# Reading a nanobody interface on orotate phosphoribosyltransferase

The surface covered here belongs to orotate phosphoribosyltransferase, an enzyme that helps make pyrimidine nucleotides. It is a mixed surface: short stretches of helix offer nonpolar patches beside basic side chains, while the loops around them expose glycines, prolines, polar groups and one acidic side chain. The binder is a nanobody, a single antibody domain that reaches its target mainly through three variable loops, CDR1, CDR2 and CDR3.

Nothing here was tested in the laboratory: the structures, the contacts and every effect on binding are a model's predictions.

Target sequence: MNSKRNPGNLANPGNPVNPTPELTQQIRDVAYLTGEFKLRSGKISNFYWDKYRFESNPVLLSAIAKEMARRLPKGVDGLAGLELGGIPLATALSLQTGHPCYYVRKAPKDYGTCNLIEGGVPEGANLVVIEDVITTAGQVCASIKQMRAEGLVVEHVIAAIDRQAGGAERINALGCTFASVFTLAELAEIN

Starting nanobody sequence: QVQLVESGGGSVQAGGSLRLSCAASGRTDSLYVMAWFRQAPGKERENVAVILLIVDITYYAESVKGRFTISRDNAKNTVYLQMNSLKPEDTAVYYCAAQTPGLRNYEKPESYDYWGQGTQVTVSS

The predicted pose of the binder on its target:
Amino acid sequence: MNSKRNPGNLANPGNPVNPTPELTQQIRDVAYLTGEFKLRSGKISNFYWDKYRFESNPVLLSAIAKEMARRLPKGVDGLAGLELGGIPLATALSLQTGHPCYYVRKAPKDYGTCNLIEGGVPEGANLVVIEDVITTAGQVCASIKQMRAEGLVVEHVIAAIDRQAGGAERINALGCTFASVFTLAELAEIN
Amino acid sequence: QVQLVESGGGSVQAGGSLRLSCAASGRTDSLYVMAWFRQAPGKERENVAVILLIVDITYYAESVKGRFTISRDNAKNTVYLQMNSLKPEDTAVYYCAAQTPGLRNYEKPESYDYWGQGTQVTVSS
Repeated sequence: MNSKRNPGNLANPGNPVNPTPELTQQIRDVAYLTGEFKLRSGKISNFYWDKYRFESNPVLLSAIAKEMARRLPKGVDGLAGLELGGIPLATALSLQTGHPCYYVRKAPKDYGTCNLIEGGVPEGANLVVIEDVITTAGQVCASIKQMRAEGLVVEHVIAAIDRQAGGAERINALGCTFASVFTLAELAEIN
Repeated sequence: QVQLVESGGGSVQAGGSLRLSCAASGRTDSLYVMAWFRQAPGKERENVAVILLIVDITYYAESVKGRFTISRDNAKNTVYLQMNSLKPEDTAVYYCAAQTPGLRNYEKPESYDYWGQGTQVTVSS
């Protein structure tokens, strides 16, 4: 088990923490690409994770959401999916758990209600932030600060994949717990 | 409308076991979460265990982890609480509760829409 997982996960004797080897391999098969890839940073990588390939697959999306549900704290009110990759996961989680989900824009829209967070979130709600892939977590932390400025309580972040690039530490520095279904190390082991 | 009926309470010596049952009837297809709460005399009602009905994921209060197990039987619309290694401090009225979807905190009693009448559990030294 990767010991770098956030200690804030709710312990539960009936809910295993680690995903099955079978699910791990299915994610690799769909999302893990090899070759030469130019990243947004400009660096060249021998591999690339296409997060949308697993989110578009209904079996994988559902299975990953179930693993995220095992990491949910029981003392929260609902879910906040971050635009865009967090939204399908938050929606699948909502259908599985009964929690409502709300959708967080990167920036407030400039028309209509001008809302940062969509879905009619009640004042003061305690929401778990849902994201697909965490690298440095710059946008995640910005979104958390914006949500807190709107009066929401945000103390927990759950992601499908932690790329182990400093994001967990940055999230923790904001006073939030962080948990992931997979780490990059786990997904890259077979290569 | 949903009705919840608990059974299985009683008296037992410390170290013993009991199994509580909660039978749900009515519009049970609207339920997403079921839980057990307990209330000892002079104390607030507290969450003991939670089960998410769609995915069968369970949560437990720290004080009961490793000793209590929540489970269900879909064919009977029944949720169980298996209580092992009982202690005198487990003495309480145990309530079954259920939630429909919404802005719901699994630990807060006010987040639950339906409640049973409760069943007494007494654990003697």

Residues are numbered sequentially along each chain as shown, not by an antibody scheme.

In the starting model, Y32 of CDR1 lay against target G98. In CDR2, L52 met target T97, I54 and V55 met Q96, and I57 covered the helical patch of K66, A69 and R70. CDR3 ran along two target loops, with N105, Y106 and E107 near K74 and G75, and G102, L103 and R104 near G98, H99 and D77. Each design below changed the best design so far, and each changed more than one residue, so an outcome belongs to the whole combination.

## The G75 loop and the G98 stretch

The first design joined I54F in CDR2 with N105Y in CDR3. It was strongly disfavored by the calculation, and the starting design stood. The binder's I54 had rested on target Q96, while the side chain of N105 had hydrogen-bonded to the backbone of target G75 and packed against that residue. With both replacements, the model gave no placement that could be trusted, so the new contacts are unknown. Both new side chains are bulky and aromatic, and crowding is a possible reason.

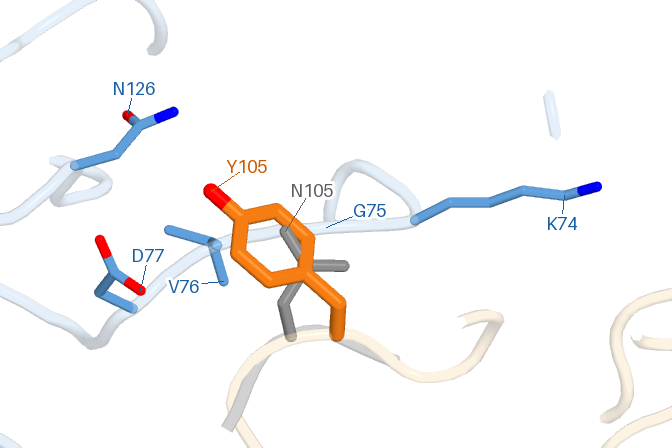
N105Y beside target residues K74, G75, V76 and D77, with the old side chain in gray, the new one in orange and the target's residues in blue. Here and below, any dashes link polar atoms that lie close in one sampled model; the text follows the consensus of the predictions, so the two can differ.

The second design paired L52S in CDR2 with G102L in CDR3. The calculation strongly disfavored this pair, which was dropped. L52 had made nonpolar contact with target T97, and G102 had shared a backbone-to-backbone hydrogen bond with target G98. No reliable pose came back for the variant. Serine is smaller and more polar than leucine, and leucine adds a side chain where glycine has none; either change could have disturbed the fit.

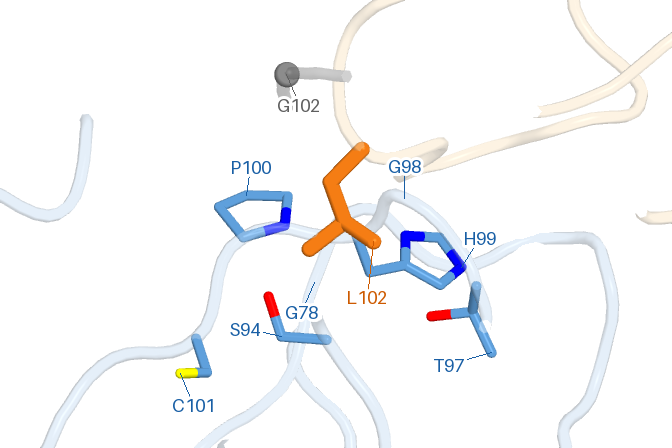
G102L laid onto the earlier design's pose, near target residues T97, G98 and H99.

The third design changed two CDR3 residues, P101T and E107T. It too was strongly disfavored, and neither replacement was kept. P101 had only a marginal contact with target G98, whereas E107 had packed against target K74. The variant could not be placed with confidence. Threonine lacks glutamate's negative charge, so a less favorable pairing with the basic K74 is a plausible contribution, though P101T cannot be separated from it.

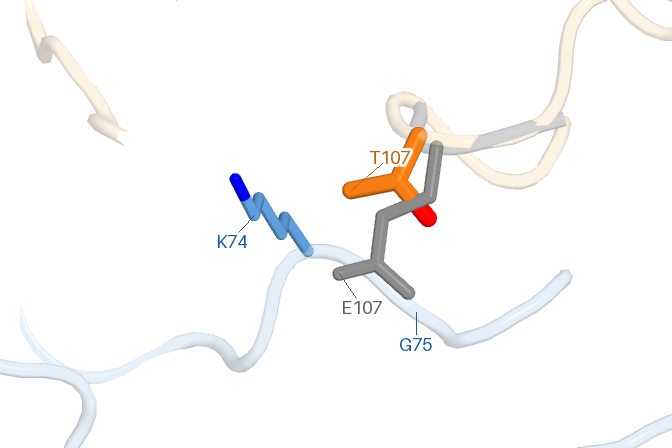
E107T laid onto the earlier design's pose, near target residues K74 and G75.

## The helical patch and the edge of CDR2

Next came I57Q in CDR2 together with N105Y in CDR3. The calculation strongly disfavored the combination, leaving the starting design as the best. I57 had spread over target K66, A69 and R70, and N105 had held the backbone of target G75 through its side chain. The pose of the new pair was too uncertain to read. Glutamine puts a polar group where a nonpolar one had packed, which may have cost contact on the helix; the tyrosine was the same one tried beside I54F.

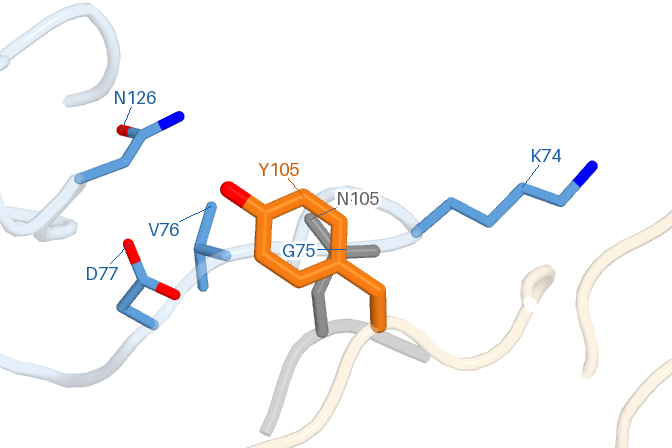
N105Y near target residues K74, G75, V76 and D77, in the design that also carried I57Q.

Y32S in CDR1 and Y59M in CDR2 were then tried together. This design was strongly disfavored by the calculation and was set aside. Y32 had packed on target G98. Y59 had done two jobs, hydrogen-bonding through its side chain to the backbone of target A69 and packing on K74. The model offered no dependable arrangement for the replacements. Both edits remove an aromatic ring, and methionine also lacks the hydroxyl of tyrosine, so lost packing and lost hydrogen bonding are both possible causes.

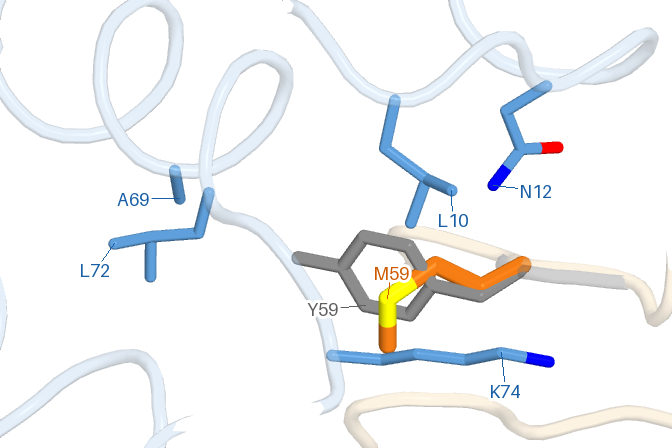
Y59M laid onto the earlier design's pose, near target residues A69, L72 and K74.

The following design carried three replacements: L52F and Y59F in CDR2, and P101K in CDR3. It was strongly disfavored, and the starting design was retained. L52 had touched target T97, Y59 had bonded to the backbone of target A69 and packed on K74, and P101 had lain at the margin of G98. Again, the modelled pose was not trustworthy. Phenylalanine keeps the ring of Y59 but not its hydroxyl, so it cannot make that side-chain hydrogen bond; how much this mattered is hidden by the other two edits.

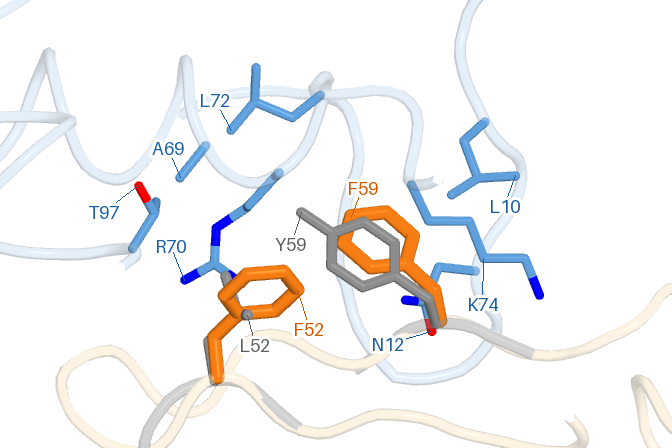
Y59F and L52F laid onto the earlier design's pose, near target residues A69, K74 and T97.

## CDR1 and the target's N-terminal loop

Y32I in CDR1 was combined with T58F in CDR2. The pair was favored by the calculation, and both replacements were carried forward. I32 still packed on target G98 and now reached T97 as well. F58 kept the backbone hydrogen bond to target N15 that T58 had made, and its residue gained packing on G14. Elsewhere, binder L103 gained a backbone-to-backbone bond with G98, and R104 packed on P100 and P122. There were losses too: the bond from Y59 to the backbone of A69, and the packing of Y106 on K74. Greater nonpolar contact is a reasonable explanation for the net gain.

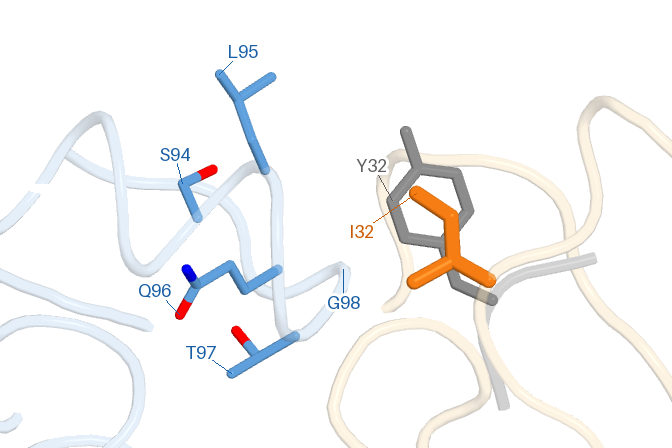
Y32I near target residues Q96, T97 and G98.

F58Y in CDR2 and E107W in CDR3 were the next replacements. Measured against the new best design, they were strongly disfavored by the calculation and were not adopted. F58 had packed on target G14, with its backbone bonded to N15. E107 had packed on target K74 and formed a salt bridge with it. No convincing pose emerged for the variant. Tryptophan has no negative charge and cannot preserve that salt bridge, the clearest chemical loss, although the part played by the tyrosine remains open.

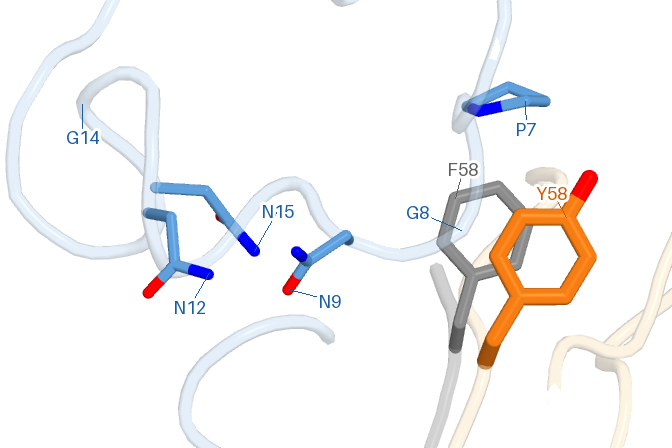
F58Y near target residues N12, G14 and N15.

## CDR3 between D77 and G98

Three replacements came next: I32L in CDR1, with L103I and N105K in CDR3. The combination was favored by the calculation and became the best design so far, with all three kept. L32 still packed on target G98 but no longer on T97. I103 kept its backbone bond with G98, added packing there and gained a backbone hydrogen bond to H99. The largest change was at position 105: the asparagine had by then made only marginal contacts, whereas K105 packed on target G75 and D77 and formed a salt bridge with D77. E107 exchanged its salt bridge with K74 for a side-chain hydrogen bond to the backbone of G75. The new pairing of opposite charges at D77 probably helped, but the design does not isolate it.

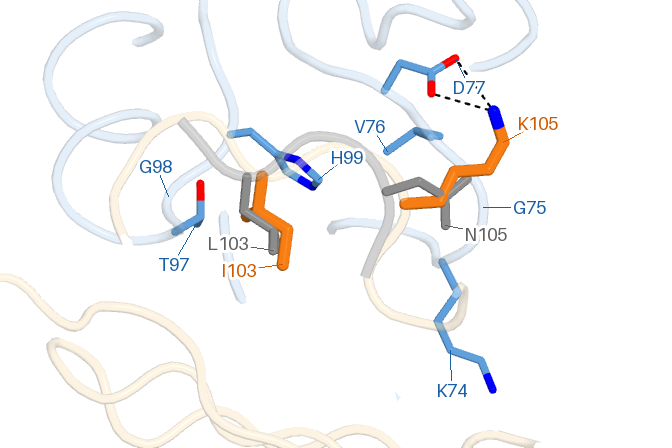
L103I and N105K near target residues G75, D77, G98 and H99.

Another threefold change followed: L32H in CDR1, F58L in CDR2 and E107G in CDR3. It was strongly disfavored by the calculation, and none of the three was kept. L32 had packed on target G98, the backbone of F58 had bonded to N12 and N15, and the side chain of E107 had bonded to the backbone of G75. The variant's position on the target was left unresolved. Glycine has no side chain with which to replace the E107 bond, which may be part of the cost; histidine is also more polar than leucine.

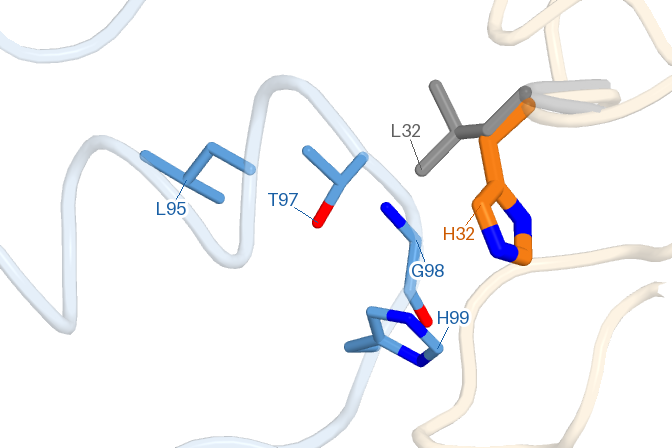
L32H laid onto the earlier design's pose, near target residues T97, G98 and H99.

F58T in CDR2 and I103A in CDR3 were then tested as a pair. This design was disfavored by the calculation, less severely than the strongly disfavored ones, and it was not kept. Here the contacts could be read. T58 held no lasting contact with the target, where the backbone of F58 had bonded to N12 and N15. A103 retained the backbone bonds to target G98 and H99 but lost the side-chain packing on G98. Alanine's smaller nonpolar surface fits that loss, while the share due to F58T cannot be told apart.

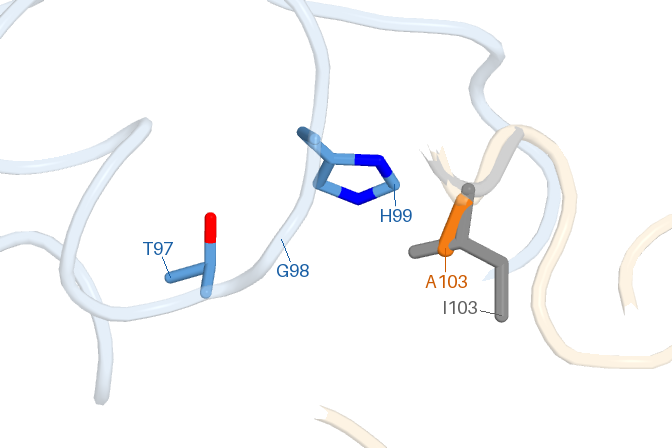
I103A near target residues T97, G98 and H99.

## T97, H99 and the charged corner

The next design combined L52V and I57L in CDR2 with Y106N in CDR3. It was strongly disfavored, and the best design so far was unchanged. L52 had packed on target T97, and I57 on A69 and R70. Y106 had packed on H99, with its side chain hydrogen-bonding both to H99 and to the backbone of T97. The new set produced no pose firm enough to interpret. The CDR2 edits swap one nonpolar side chain for another, so the loss of tyrosine's aromatic ring is the most evident chemical change, but not a proven cause.

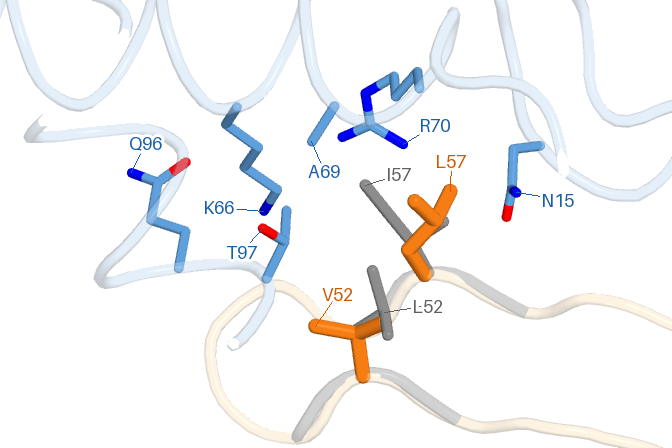
I57L and L52V laid onto the earlier design's pose, near target residues A69, R70 and T97.

L32V in CDR1 was joined to R104K in CDR3. The calculation strongly disfavored the pair, and L32 and R104 stayed. L32 had packed on target G98. R104 had packed on D77 and P122, formed a salt bridge with D77 and made a backbone hydrogen bond to H99. Confidence in the variant's placement was lacking. Lysine is also positively charged and valine is also nonpolar, so simple loss of charge or greasiness does not account for the result; the contacts leave it unexplained.

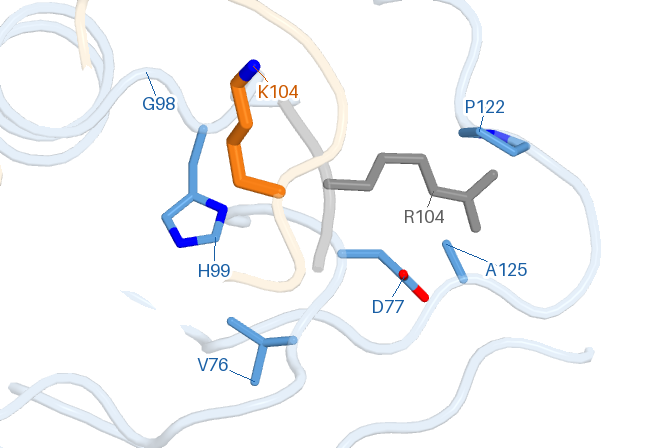
R104K near target residues D77, H99 and P122.

## The A69 and R70 patch and the CDR3 rim

I54L and I57V, both in CDR2, formed the next design. It was favored by the calculation, and both replacements were carried forward. V57 kept the packing on target A69 and R70 that I57 had made. L54 made only slight contact with L95 and Q96, where I54 had packed more firmly on Q96. The listed contacts therefore do not explain the improvement. What can be said is that both positions stayed nonpolar.

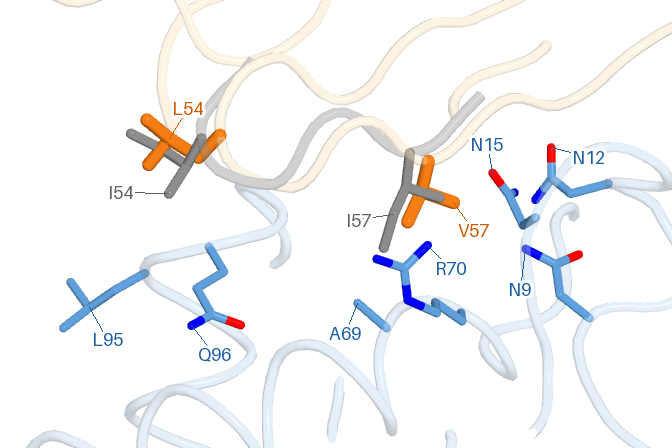
I57V and I54L near target residues A69, R70, L95 and Q96.

V57S in CDR2 was then combined with P101A and Y106F in CDR3. The three together were strongly disfavored by the calculation and were discarded. V57 had packed on target A69 and R70, P101 had stayed at the margin of G98, and Y106 had bonded to H99 and to the backbone of T97 while packing on H99. The model did not settle on a credible pose. Phenylalanine lacks the hydroxyl of Y106 and cannot make its side-chain hydrogen bonds, a likely cost; serine is also a more polar partner for the A69 patch.

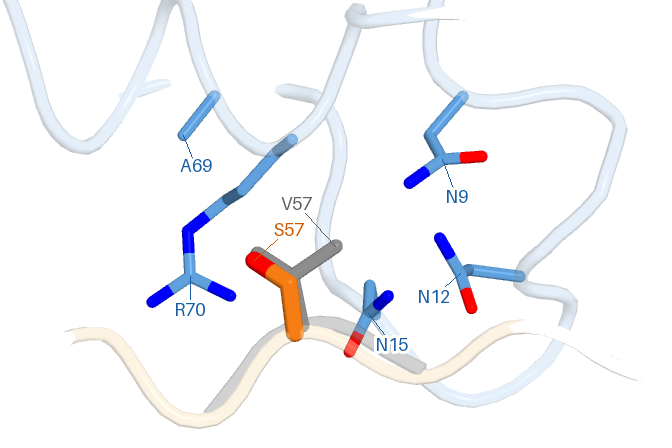
V57S laid onto the earlier design's pose, near target residues A69 and R70.

Another design carried V57R in CDR2, with Q99S and K105F in CDR3. It was strongly disfavored, and the best design so far remained in place. V57 had covered target A69 and R70, Q99 had held no lasting contact, and K105 had packed on G75 and D77 with a salt bridge to D77. Where the new side chains would sit could not be determined reliably. Arginine brings positive charge towards a patch that already contains R70, and phenylalanine gives up the charge that paired with D77; both are plausible penalties.

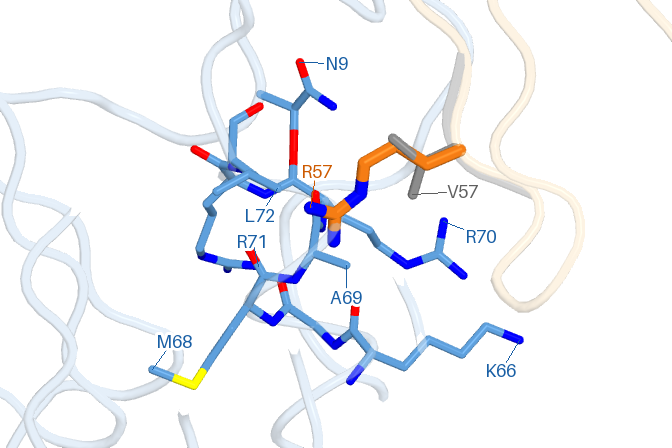
V57R laid onto the earlier design's pose, near target residues K66, A69 and R70.

R104V and K105E, neighbors in CDR3, were replaced together. The calculation strongly disfavored this design, and R104 and K105 were retained. Both had formed salt bridges with target D77; R104 had also packed on P122, and K105 on G75. The variant yielded no pose worth reading in detail. Valine is uncharged and glutamate is negative, so the pair removes two favorable charges near D77 and adds a repulsive one, which probably explains much of the loss.

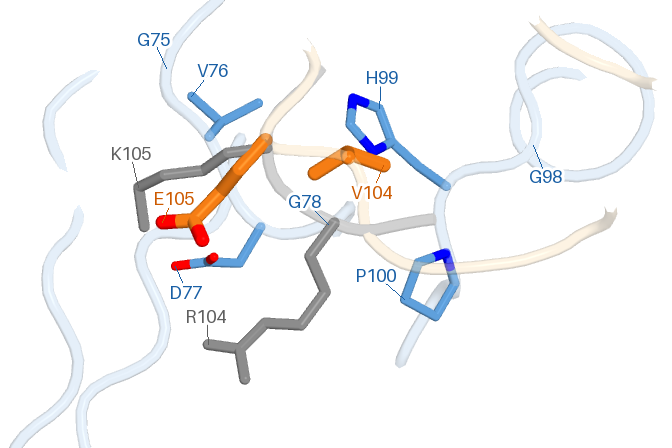
R104V and K105E laid onto the earlier design's pose, near target residues G75, D77 and H99.

## The resulting interface

The overall best was the design that added I54L and I57V. It differs from the start by Y32L, I54L, I57V, T58F, L103I and N105K, and the calculation strongly favored it over the starting design, with a confidently modelled interface.

Final nanobody sequence: QVQLVESGGGSVQAGGSLRLSCAASGRTDSLLVMAWFRQAPGKERENVAVILLLVDVFYYAESVKGRFTISRDNAKNTVYLQMNSLKPEDTAVYYCAAQTPGIRKYEKPESYDYWGQGTQVTVSS

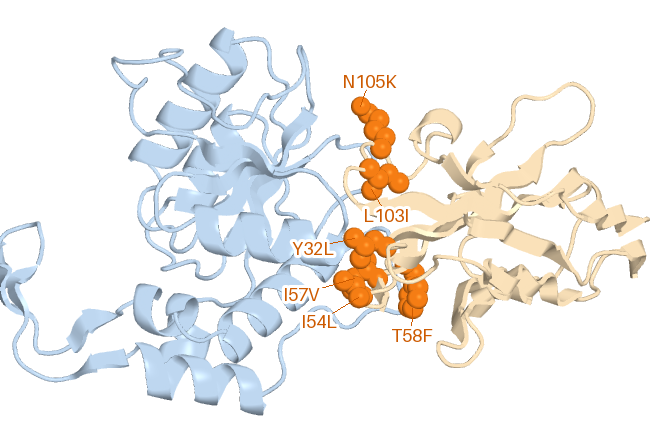
The whole final complex, with the target in pale blue, the binder in pale orange and the side chains that differ from the start shown as orange spheres.

## What this target wants from a binder

The predictions favor a positively charged CDR3 tip facing target D77. R104 and K105 both pair with it in the final model, and the designs that put valine or lysine at 104, or tyrosine, phenylalanine or glutamate at 105, were all disfavored. Beside them, Y106 is best left as tyrosine, whose ring and hydroxyl both serve T97 and H99, and E107 as glutamate, since threonine, tryptophan and glycine all appeared in disfavored designs.

Around G98, the predictions favor a nonpolar residue at 103, with isoleucine preferred to alanine, though alanine was tried only alongside F58T. G102 and P101 are safest unchanged. At 32, isoleucine and leucine appeared in favored designs, while serine, histidine and, less explicably, valine did not.

CDR2 should present nonpolar side chains to the helical patch: leucine at 52, and valine or isoleucine at 57, where polar and charged replacements are best avoided. Leucine at 54 is acceptable, phenylalanine doubtful. Tyrosine at 59 and phenylalanine at 58 look worth keeping, although the benefit at 58 is not explained by its side-chain contacts. Because every design combined edits, these are preferences to test one residue at a time, not settled rules.